Engineer: The target is the flagellar basal body rod protein FlgB from Acidobacteriota.

Target sequence: MTQPSVTLNSLEAYLRLTSMREQVVTGNMANIDTPGYHTRDIDFSTELNRFLDAGSGDATVGATQQLHPASYEVASLLQRPDGNNVDLDREGTLLAELQLQHEMGVQLIKDRFHMILTAINGGGQ

Starting nanobody sequence: QLQLVESGGGLVQAGGSMRLSCAASRNIINYGVGWHRQAPGKQRELVAKILFTLTLYADSVKGRFTISRDNTKNTVYLQMNSLKVEDTAVYYCAAQRPNNDLQYWGQGTQVTVSS

Computed backbone of the complex, before any changes:
């Protein structure tokens, strides 16, 4: 049993979480020179699954699209003498991956619209 | 450079089943991977696409076709059940990254459904 509204909710959560994680990553990069700063991240898979489980099990106002992922401090990174543990290469790589991940979600929306348009036009265009 | 090779096509009777495979020359976990088909005299159409855990199907195949992938084998599958004569087409596997203007296509595999 596949439902269009569930698929759209899944894609929306996917897109919002990638954007939220990008914001955390860009915040880390902005703090490359901040003494004592500790790198933060979001567990994308866990937060996506938690949001989808809440949405699929409860359609009430209390379970609506209030996506509020927990961030955490990344352990096991090399710490500089000023206490900062931001690894710019790691953050840059993660940001590029997140931007790709987000764009793939947008592409899936485009693919769905293209499928609908092709079916309506009967293969004319 | 990504190369895609489709396999599994052939002749099948209506109501039958068939599984297509799309083997990639390298890891494709970060790609959107889809199956397209082109029947004679018609435009190529997207049939199914997979992106991470998200799947998309054309309405004409929903409930009959299932797309899946095995990342350990760099392979994407299209399980086609309850085949109809209208499903007769050349089936192409395609992979794309959003920051790349190129889509990578396989050479296609013929699926023929006889009544």
């Amino acid at each position: 049993m596949t439902q269009p509204s569930v698929t759209l909710n899944s894609l929306e959560a996917y897109l919002r979480l990638t954007s939220m994680r990008e914001q955390v990553v860009t915040g880390n990069m902005a703090n490359i020179d901040t003494p004592g700063y500790h790198t933060r991240d979001i567990d994308f898979s866990t937060e996506l699954n938690r949001f989808l489980d809440a949405g699929s099990g409860d359609a009430t106002v209390g379970a609506t699209q209030q996506l509020h992922p927990a961030s955490y401090e990344v352990a096991s990174l090399l710490q500089r003498p000023d206490g900062n543990n931001v690894d710019l290469d790691r953050e840059g790589t993660l940001l590029a991956e997140l931007q790709l991940q987000h764009e793939m979600g947008v592409q899936l929306i485009k693919d769905r619209f293209h499928m609908i348009l092709t079916a309506i036009n009967g293969g004319g265009q | 450079q990504l190369q895609l090779v489709e396999s599994g096509g052939g002749l099948v009777q209506a109501g039958g089943s068939m599984r297509l495979s799309c083997a990639a020359s390298r890891n494709i976990i970060n790609y959107g991977v889809g199956w397209h088909r082109q029947a004679p005299g018609k435009q190529r159409e997207l049939v199914a696409k997979i992106l991470f855990t998200l799947t998309l199907y054309a309405d004409s195949v929903k409930g009959r076709f299932t797309i899946s992938r095995d990342n350990t084998k760099n392979t994407v599958y299209l399980q086609m059940n309850s085949l109809k004569v209208e499903d007769t087409a050349v089936y192409y596997c395609a992979a794309q990254r959003p920051n790349n203007d190129l889509q990578y296509w396989g050479q296609g595999t013929q699926v023929t459904v006889s009544s």

Analyst: All the structures and binding outcomes we discuss are computed predictions, not measurements.

Engineer: Numbering sequentially along each chain, binder Leu51 in CDR2 rests against target Met104. Does the Leu51Met variant bind more tightly or more loosely than the starting design?

Analyst: Neither; it is predicted to bind about as well, so the start remains our reference. Methionine keeps target Met104 and reaches Gln107 and Leu108, while binder Phe52 trades target Tyr14 for Met104. The gains and losses may cancel.

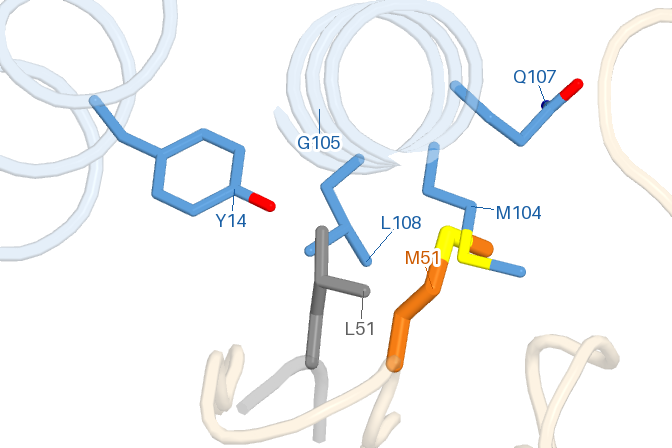
Leu51Met near target Met104, Gln107 and Leu108, with the old side chain gray, the new one orange and target residues blue. Only one of the repeated predictions is pictured each time, with dashes for its possible hydrogen bonds; only those that persist from model to model count as bonds in the text.

Engineer: Binder Gln96 in CDR3 only grazes target Met104 and Gln107. Does Gln96Leu reduce binding?

Analyst: No, it increases predicted binding, and this variant becomes the reference. Leucine settles against target Gln107, and binder Phe52 shifts from target Tyr14 and Gln101 toward Ser45 and Leu48. A nonpolar side chain probably fits this stretch of helix better than an amide that prefers water.

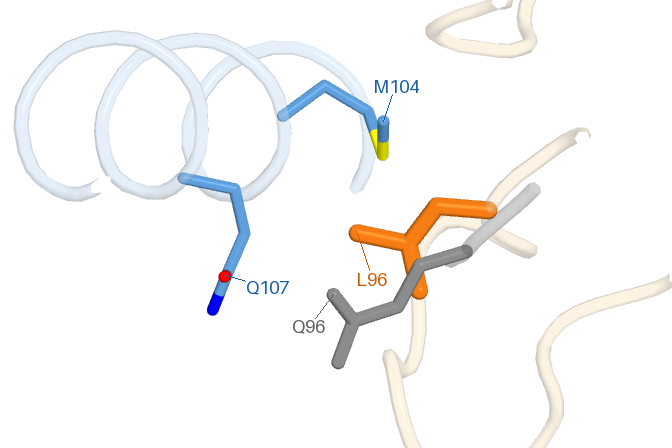
Gln96Leu beside target Met104 and Gln107.

Engineer: In CDR2, Leu54 contacts target Val6, Tyr14 and Leu108. Binder Tyr57 lies against target Gln3 and Pro4, with a backbone hydrogen bond to Ser5. Does Leu54His+Tyr57Pro make the binder less effective?

Analyst: Yes, far less effective in the prediction, with no reliable bound arrangement. Histidine brings polarity into a greasy patch, and proline removes a backbone hydrogen bond donor. Either could be responsible.

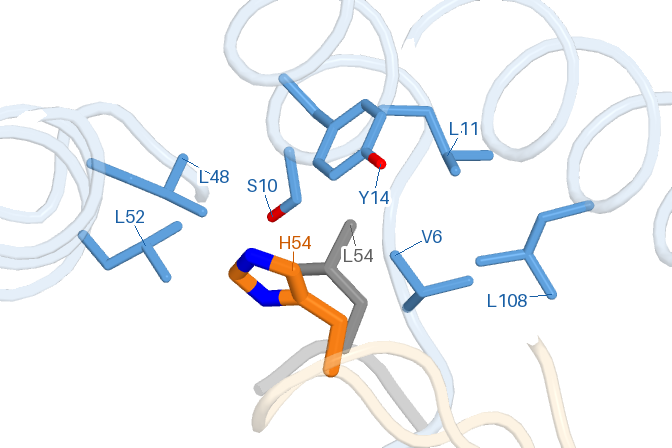
Leu54His laid onto the reference pose, near target Val6, Tyr14 and Leu108.

Engineer: Binder Phe52 in CDR2 nestles against target Phe44, Ser45 and Leu48. Would you expect Phe52Gly to destabilise the complex?

Analyst: Yes, the complex is predicted to be greatly destabilised, and the binder finds no convincing position. Glycine removes the ring and loosens the loop, which suggests that Phe52 serves as a hydrophobic anchor.

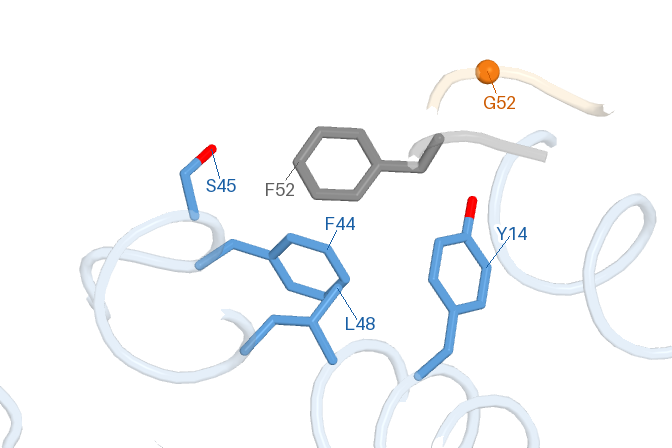
Phe52Gly beside target Phe44, Ser45 and Leu48.

Engineer: Binder Thr53 in CDR2 brushes target Leu48, Asn49 and Leu52, while binder Leu54 covers target Val6, Tyr14 and Leu108. Is the effect of Thr53Phe+Leu54Phe on affinity positive, negative or null?

Analyst: Strongly negative, as computed, with no dependable structure to inspect. Two more rings directly after binder Phe52 may overcrowd the loop, even against a hydrophobic surface.

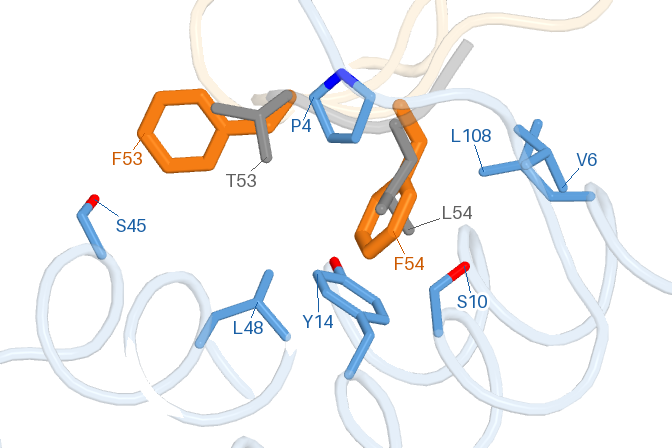
Thr53Phe+Leu54Phe near target Val6, Tyr14, Leu48 and Leu108.

Engineer: Binder Leu56 in CDR2 sits among target Val6, Leu108, Asp111, Arg112 and Met115, and binder Tyr57 runs along target Gln3 to Ser5. Rate Leu56Met+Tyr57Trp for affinity.

Analyst: Negative, by a wide predicted margin, and the binder's placement becomes uncertain. Flexible methionine may fill the leucine's niche poorly, but its effect cannot be separated from the tryptophan's.

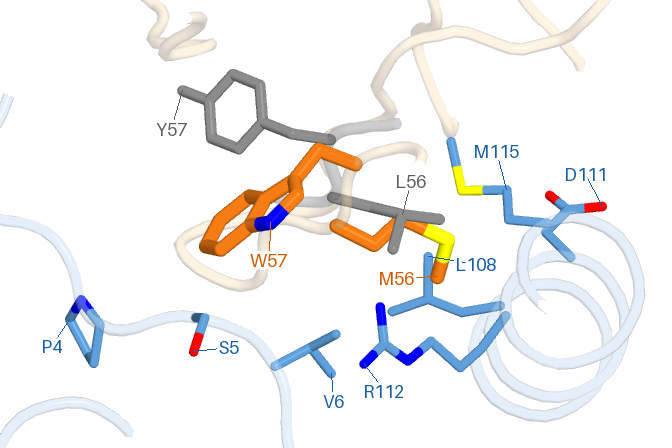
Leu56Met+Tyr57Trp near target Pro4, Ser5, Val6, Leu108 and Met115.

Engineer: In CDR3, Leu96 leans on target Gln107, which binder Asn100 only skims. Does Leu96Arg+Asn100Leu bind more tightly or more loosely than the reference?

Analyst: More loosely, the prediction says. Arg96 just grazes target Met104 and Gln107, and binder Leu100 finds no lasting partner. Binder Phe52 swings back to target Tyr14 and Gln101, and binder Tyr57 loses its bond to target Ser5. Exchanging leucine's packing for a long, charged side chain plausibly contributes.

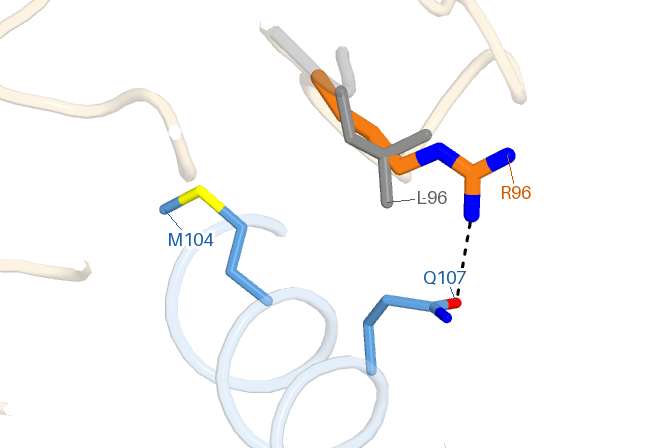
Leu96Arg beside target Met104 and Gln107.

Engineer: In the reference, binder Leu51 touches target Tyr14, Met104 and Leu108, and binder Asn100 skims target Gln107. Does Leu51Ile+Asn100Ser reduce binding?

Analyst: Yes, predicted binding falls sharply, leaving no trustworthy pose. Isoleucine branches closer to the backbone than leucine and may not fit the same space, though the serine could also matter.

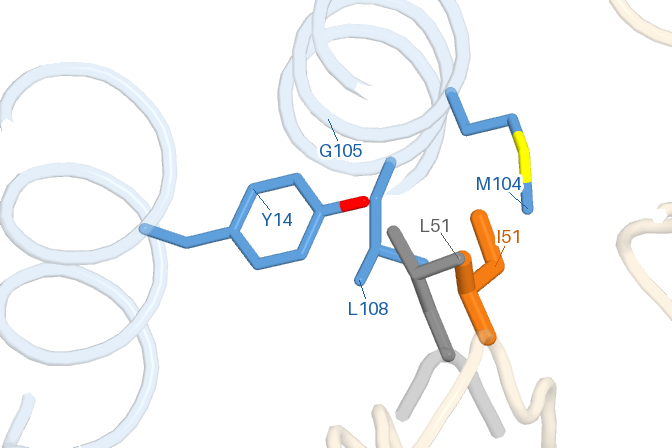
Leu51Ile among target Tyr14, Met104 and Leu108.

Engineer: Binder Tyr57 lines target Gln3 to Ser5, and Arg97 in CDR3 lightly touches target Met104. Does Tyr57Leu+Arg97Pro render the binder less effective?

Analyst: Yes, it is modelled as much less effective, without a settled binding mode. Leucine lacks the flat ring that lies along the target's N-terminal segment, and proline may distort CDR3.

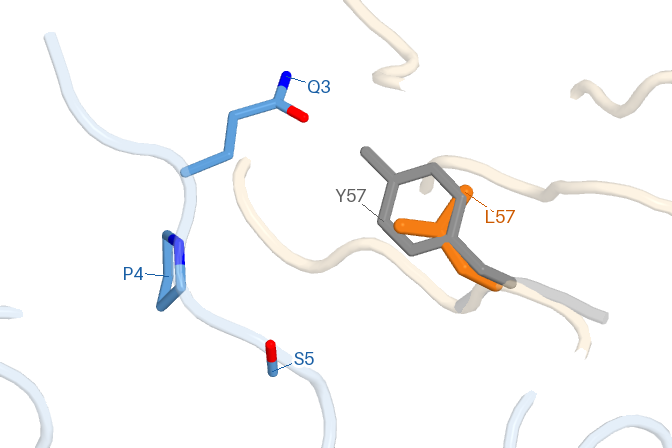
Tyr57Leu beside target Gln3, Pro4 and Ser5.

Engineer: Binder Asn99 in CDR3 hardly reaches target Glu103. Would you expect Asn99Trp to destabilise the complex?

Analyst: Yes, severe destabilisation is predicted, and no clear pose emerges. The faint original contact doesn't explain so large a loss. Perhaps the loop needs asparagine's backbone geometry or has no room for an indole.

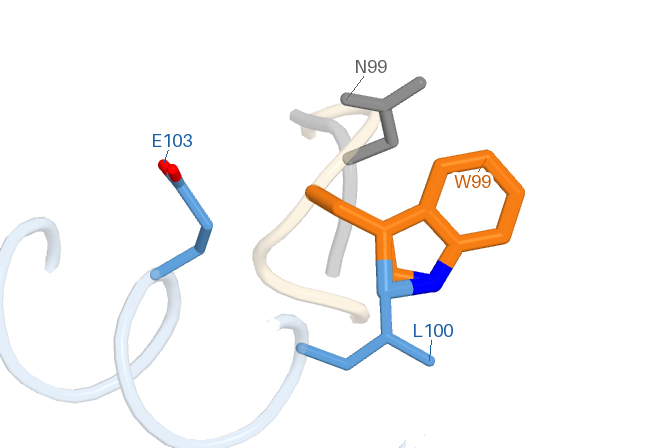
Asn99Trp near target Leu100 and Glu103.

Engineer: Binder Leu51 meets target Tyr14, Met104 and Leu108, while binder Leu56 bridges target Val6 and the helix from Leu108 to Met115. What is the effect of Leu51His+Leu56Val on affinity?

Analyst: Very negative in the prediction, with no credible complex. One leucine turns polar and the other shortens, so both mutations could weaken the hydrophobic cover over target Leu108.

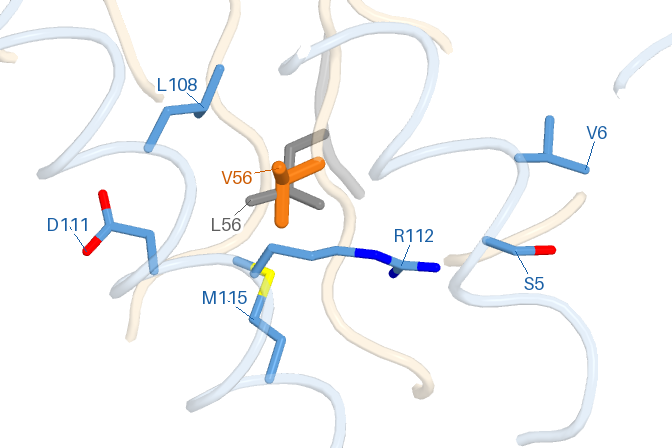
Leu56Val near target Val6, Leu108, Asp111, Arg112 and Met115.

Engineer: Binder Phe52 contacts target Phe44, Ser45 and Leu48, and binder Tyr57 contacts target Gln3 to Ser5. How do you rate Phe52Val+Tyr57Arg?

Analyst: Heavily negative for expected affinity, and the binder cannot be placed with confidence. Removing both rings probably costs CDR2 its packing at two separate parts of the target.

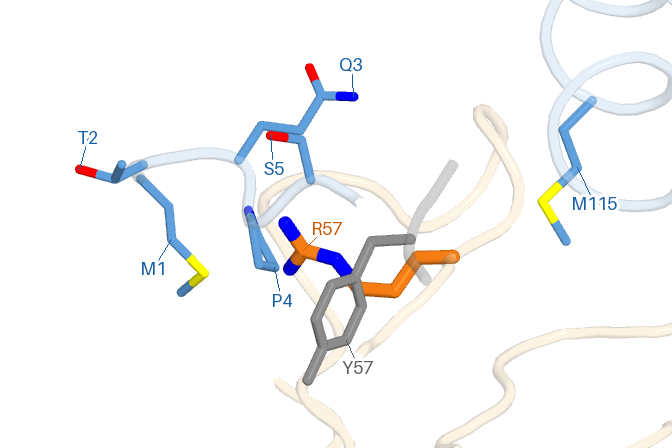
Tyr57Arg near target Gln3, Pro4, Ser5 and Met115.

Engineer: Phe52Ala leaves only a methyl group where the binder's ring meets target Phe44, Ser45 and Leu48. Is binding tighter or looser?

Analyst: Far looser than the reference, as predicted, with no well-defined pose. Alanine is less flexible than glycine, so the missing ring now looks a likelier explanation than loop flexibility alone.

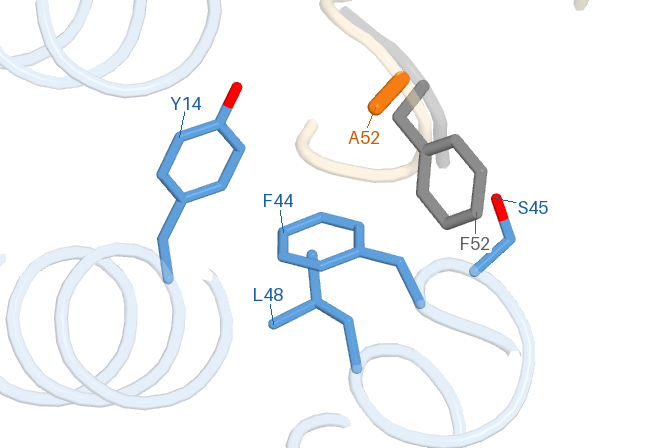
Phe52Ala beside target Phe44, Ser45 and Leu48.

Engineer: Binder Gly32 in CDR1 is just within reach of target Met104, and binder Tyr57 follows target Gln3 to Ser5. Does Gly32Asp+Tyr57Arg reduce binding?

Analyst: Yes, computed binding drops steeply, and the new contacts are unresolved. Aspartate may force a charge against the methionine, while arginine gives up the ring. Neither mutation appears alone, so the cause stays open.

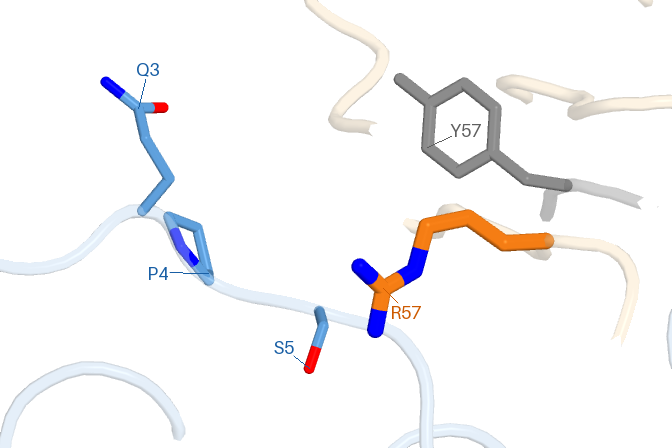
Tyr57Arg beside target Gln3, Pro4 and Ser5.

Engineer: Binder Pro98 in CDR3 rests on target Leu100 and Met104. Does Pro98Ile make the binder less effective?

Analyst: Yes, far less effective by prediction, with no reliable docking. Isoleucine is also nonpolar, so proline's compact shape or its restraint on the backbone is probably what counts.

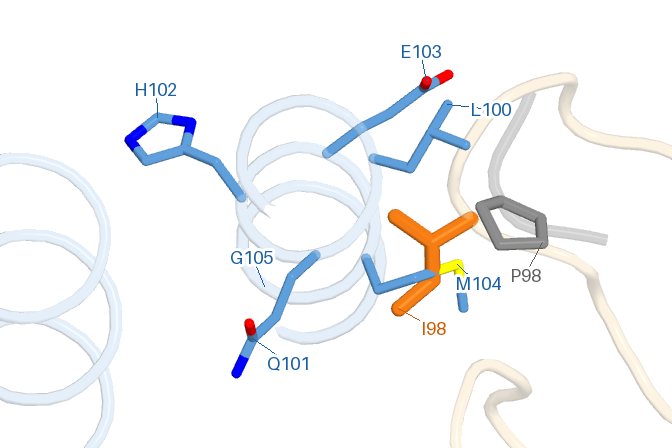
Pro98Ile laid onto the reference pose, near target Leu100, Glu103 and Met104.

Engineer: Binder Thr55 in CDR2 hydrogen bonds to the backbone of target Pro4 and pairs backbone to backbone with Val6. Binder Tyr57 touches target Gln3 and Pro4 and bonds to Ser5. Would Thr55Val+Tyr57Phe destabilise the complex?

Analyst: No, the complex is predicted to be stabilised, and this becomes the reference. Both new side chains lie against target Gln3, and the backbone bonds to Val6 and Ser5 survive, although the Pro4 contacts go. Binder framework residue Ile67 adds a backbone bond to target Gln3. Shedding two hydroxyls may make this surface easier to bury, but neither mutation can take the credit alone.

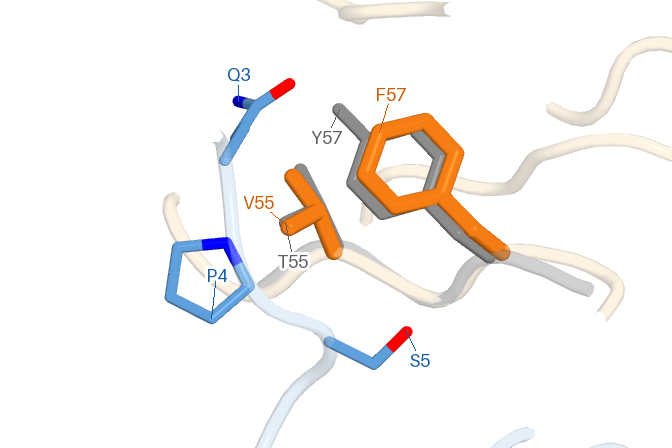
Thr55Val+Tyr57Phe beside target Gln3, Pro4 and Ser5.

Engineer: Binder Phe57 now touches target Gln3 and bonds to Ser5, while binder Asn100 has no steady partner. Is Phe57Trp+Asn100Thr positive, negative or null for affinity?

Analyst: Positive, as modelled, making this the new reference. Trp57 lies against target Gln3 and Ser5, keeps the Ser5 bond and adds one to the Gln3 backbone. Binder Thr100 grazes target Glu103, to which binder Asn99 gains a backbone bond. Binder Leu56 gains target Val6, while binder Leu54 loses target Leu108 and binder Val55 and Thr66 leave target Gln3.

The indole's hydrogen bond donor may help, as may the adjustment in CDR3. Tryptophan here fares badly alongside Leu56Met, so any benefit seems to depend on its neighbours.

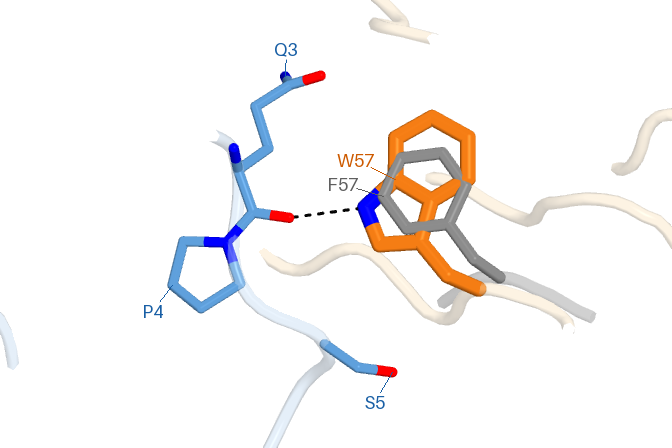
Phe57Trp beside target Gln3, Pro4 and Ser5.

Engineer: Binder Trp57 holds target Gln3 and Ser5, and binder Leu51 touches target Tyr14, Met104 and Leu108. Rate Leu51Met+Trp57Tyr.

Analyst: Strongly negative for predicted affinity. Tyr57 keeps target Ser5 but loses Gln3, and binder Met51 trades target Tyr14 for Gln107. Binder Phe52 moves from target Phe44 to Met104, binder Tyr31 leaves target Leu100, and a backbone bond to target Gln3 passes from binder Ile67 to Thr53. Both new residues are tolerated in earlier designs, so the loss may reflect their combination or their changed surroundings.

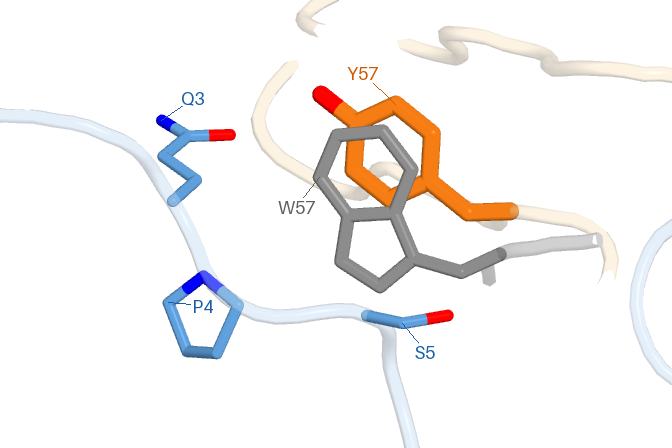
Trp57Tyr beside target Gln3, Pro4 and Ser5.

Engineer: In this reference, binder Phe52 rests only on target Phe44. Does Phe52Gly bind more tightly or more loosely here?

Analyst: Much more loosely, according to the prediction, and again without a convincing pose. The ring appears to matter even when it has few direct partners.

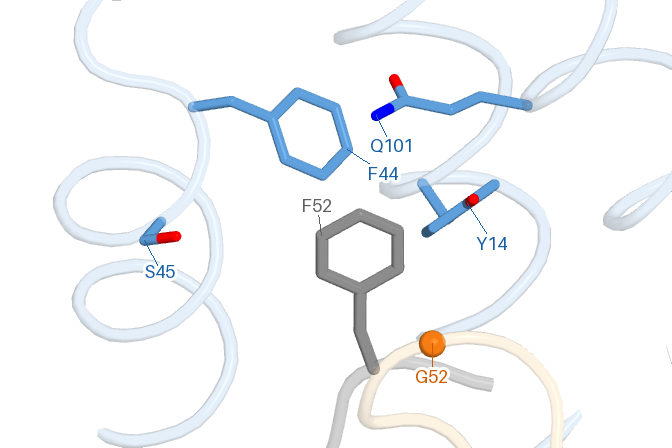
Phe52Gly near target Tyr14, Phe44, Ser45 and Gln101.

Engineer: Which design comes out best overall?

Analyst: The one carrying Thr55Val+Tyr57Trp+Gln96Leu+Asn100Thr relative to the start. It is predicted to bind far better, with a confidently modelled interface.

Its sequence: QLQLVESGGGLVQAGGSMRLSCAASRNIINYGVGWHRQAPGKQRELVAKILFTLVLWADSVKGRFTISRDNTKNTVYLQMNSLKVEDTAVYYCAALRPNTDLQYWGQGTQVTVSS

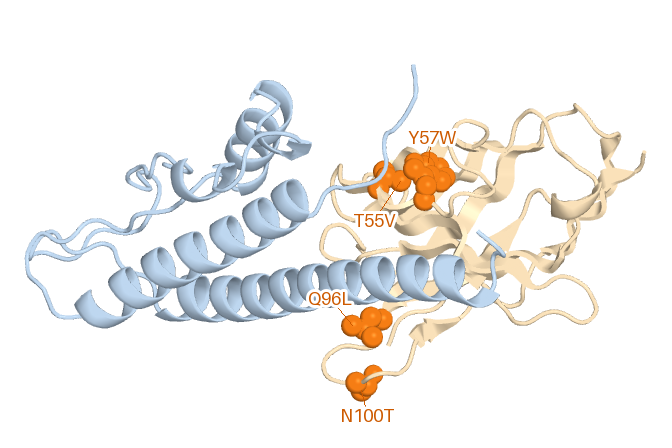
The whole final complex, with the target pale blue, the binder pale orange and side chains that differ from the start as orange spheres.

Engineer: What does this target want from a binder?

Analyst: The predictions favor a hydrophobic CDR2, with phenylalanine at 52 against target Phe44 and leucines at binder positions 51, 54 and 56 covering target Val6, Tyr14, Met104, Leu108 and Met115. Binder Lys49 forms a salt bridge with target Asp111, though no variant probes it.

Along the target's N-terminal segment, they favor backbone hydrogen bonds and an aromatic residue at binder position 57, best as tryptophan together with Val55 and Thr100. In CDR3, they favor Leu96 and Pro98 against the target helix from Leu100 to Gln107, with binder Asn99 bonding to target Glu103.

They argue against shrinking binder Phe52, replacing Pro98 with isoleucine or putting tryptophan at 99. Less certainly, because those mutations come in pairs, they also disfavor new charges or prolines at the interface, and polar, bulkier or differently branched replacements for the CDR2 leucines.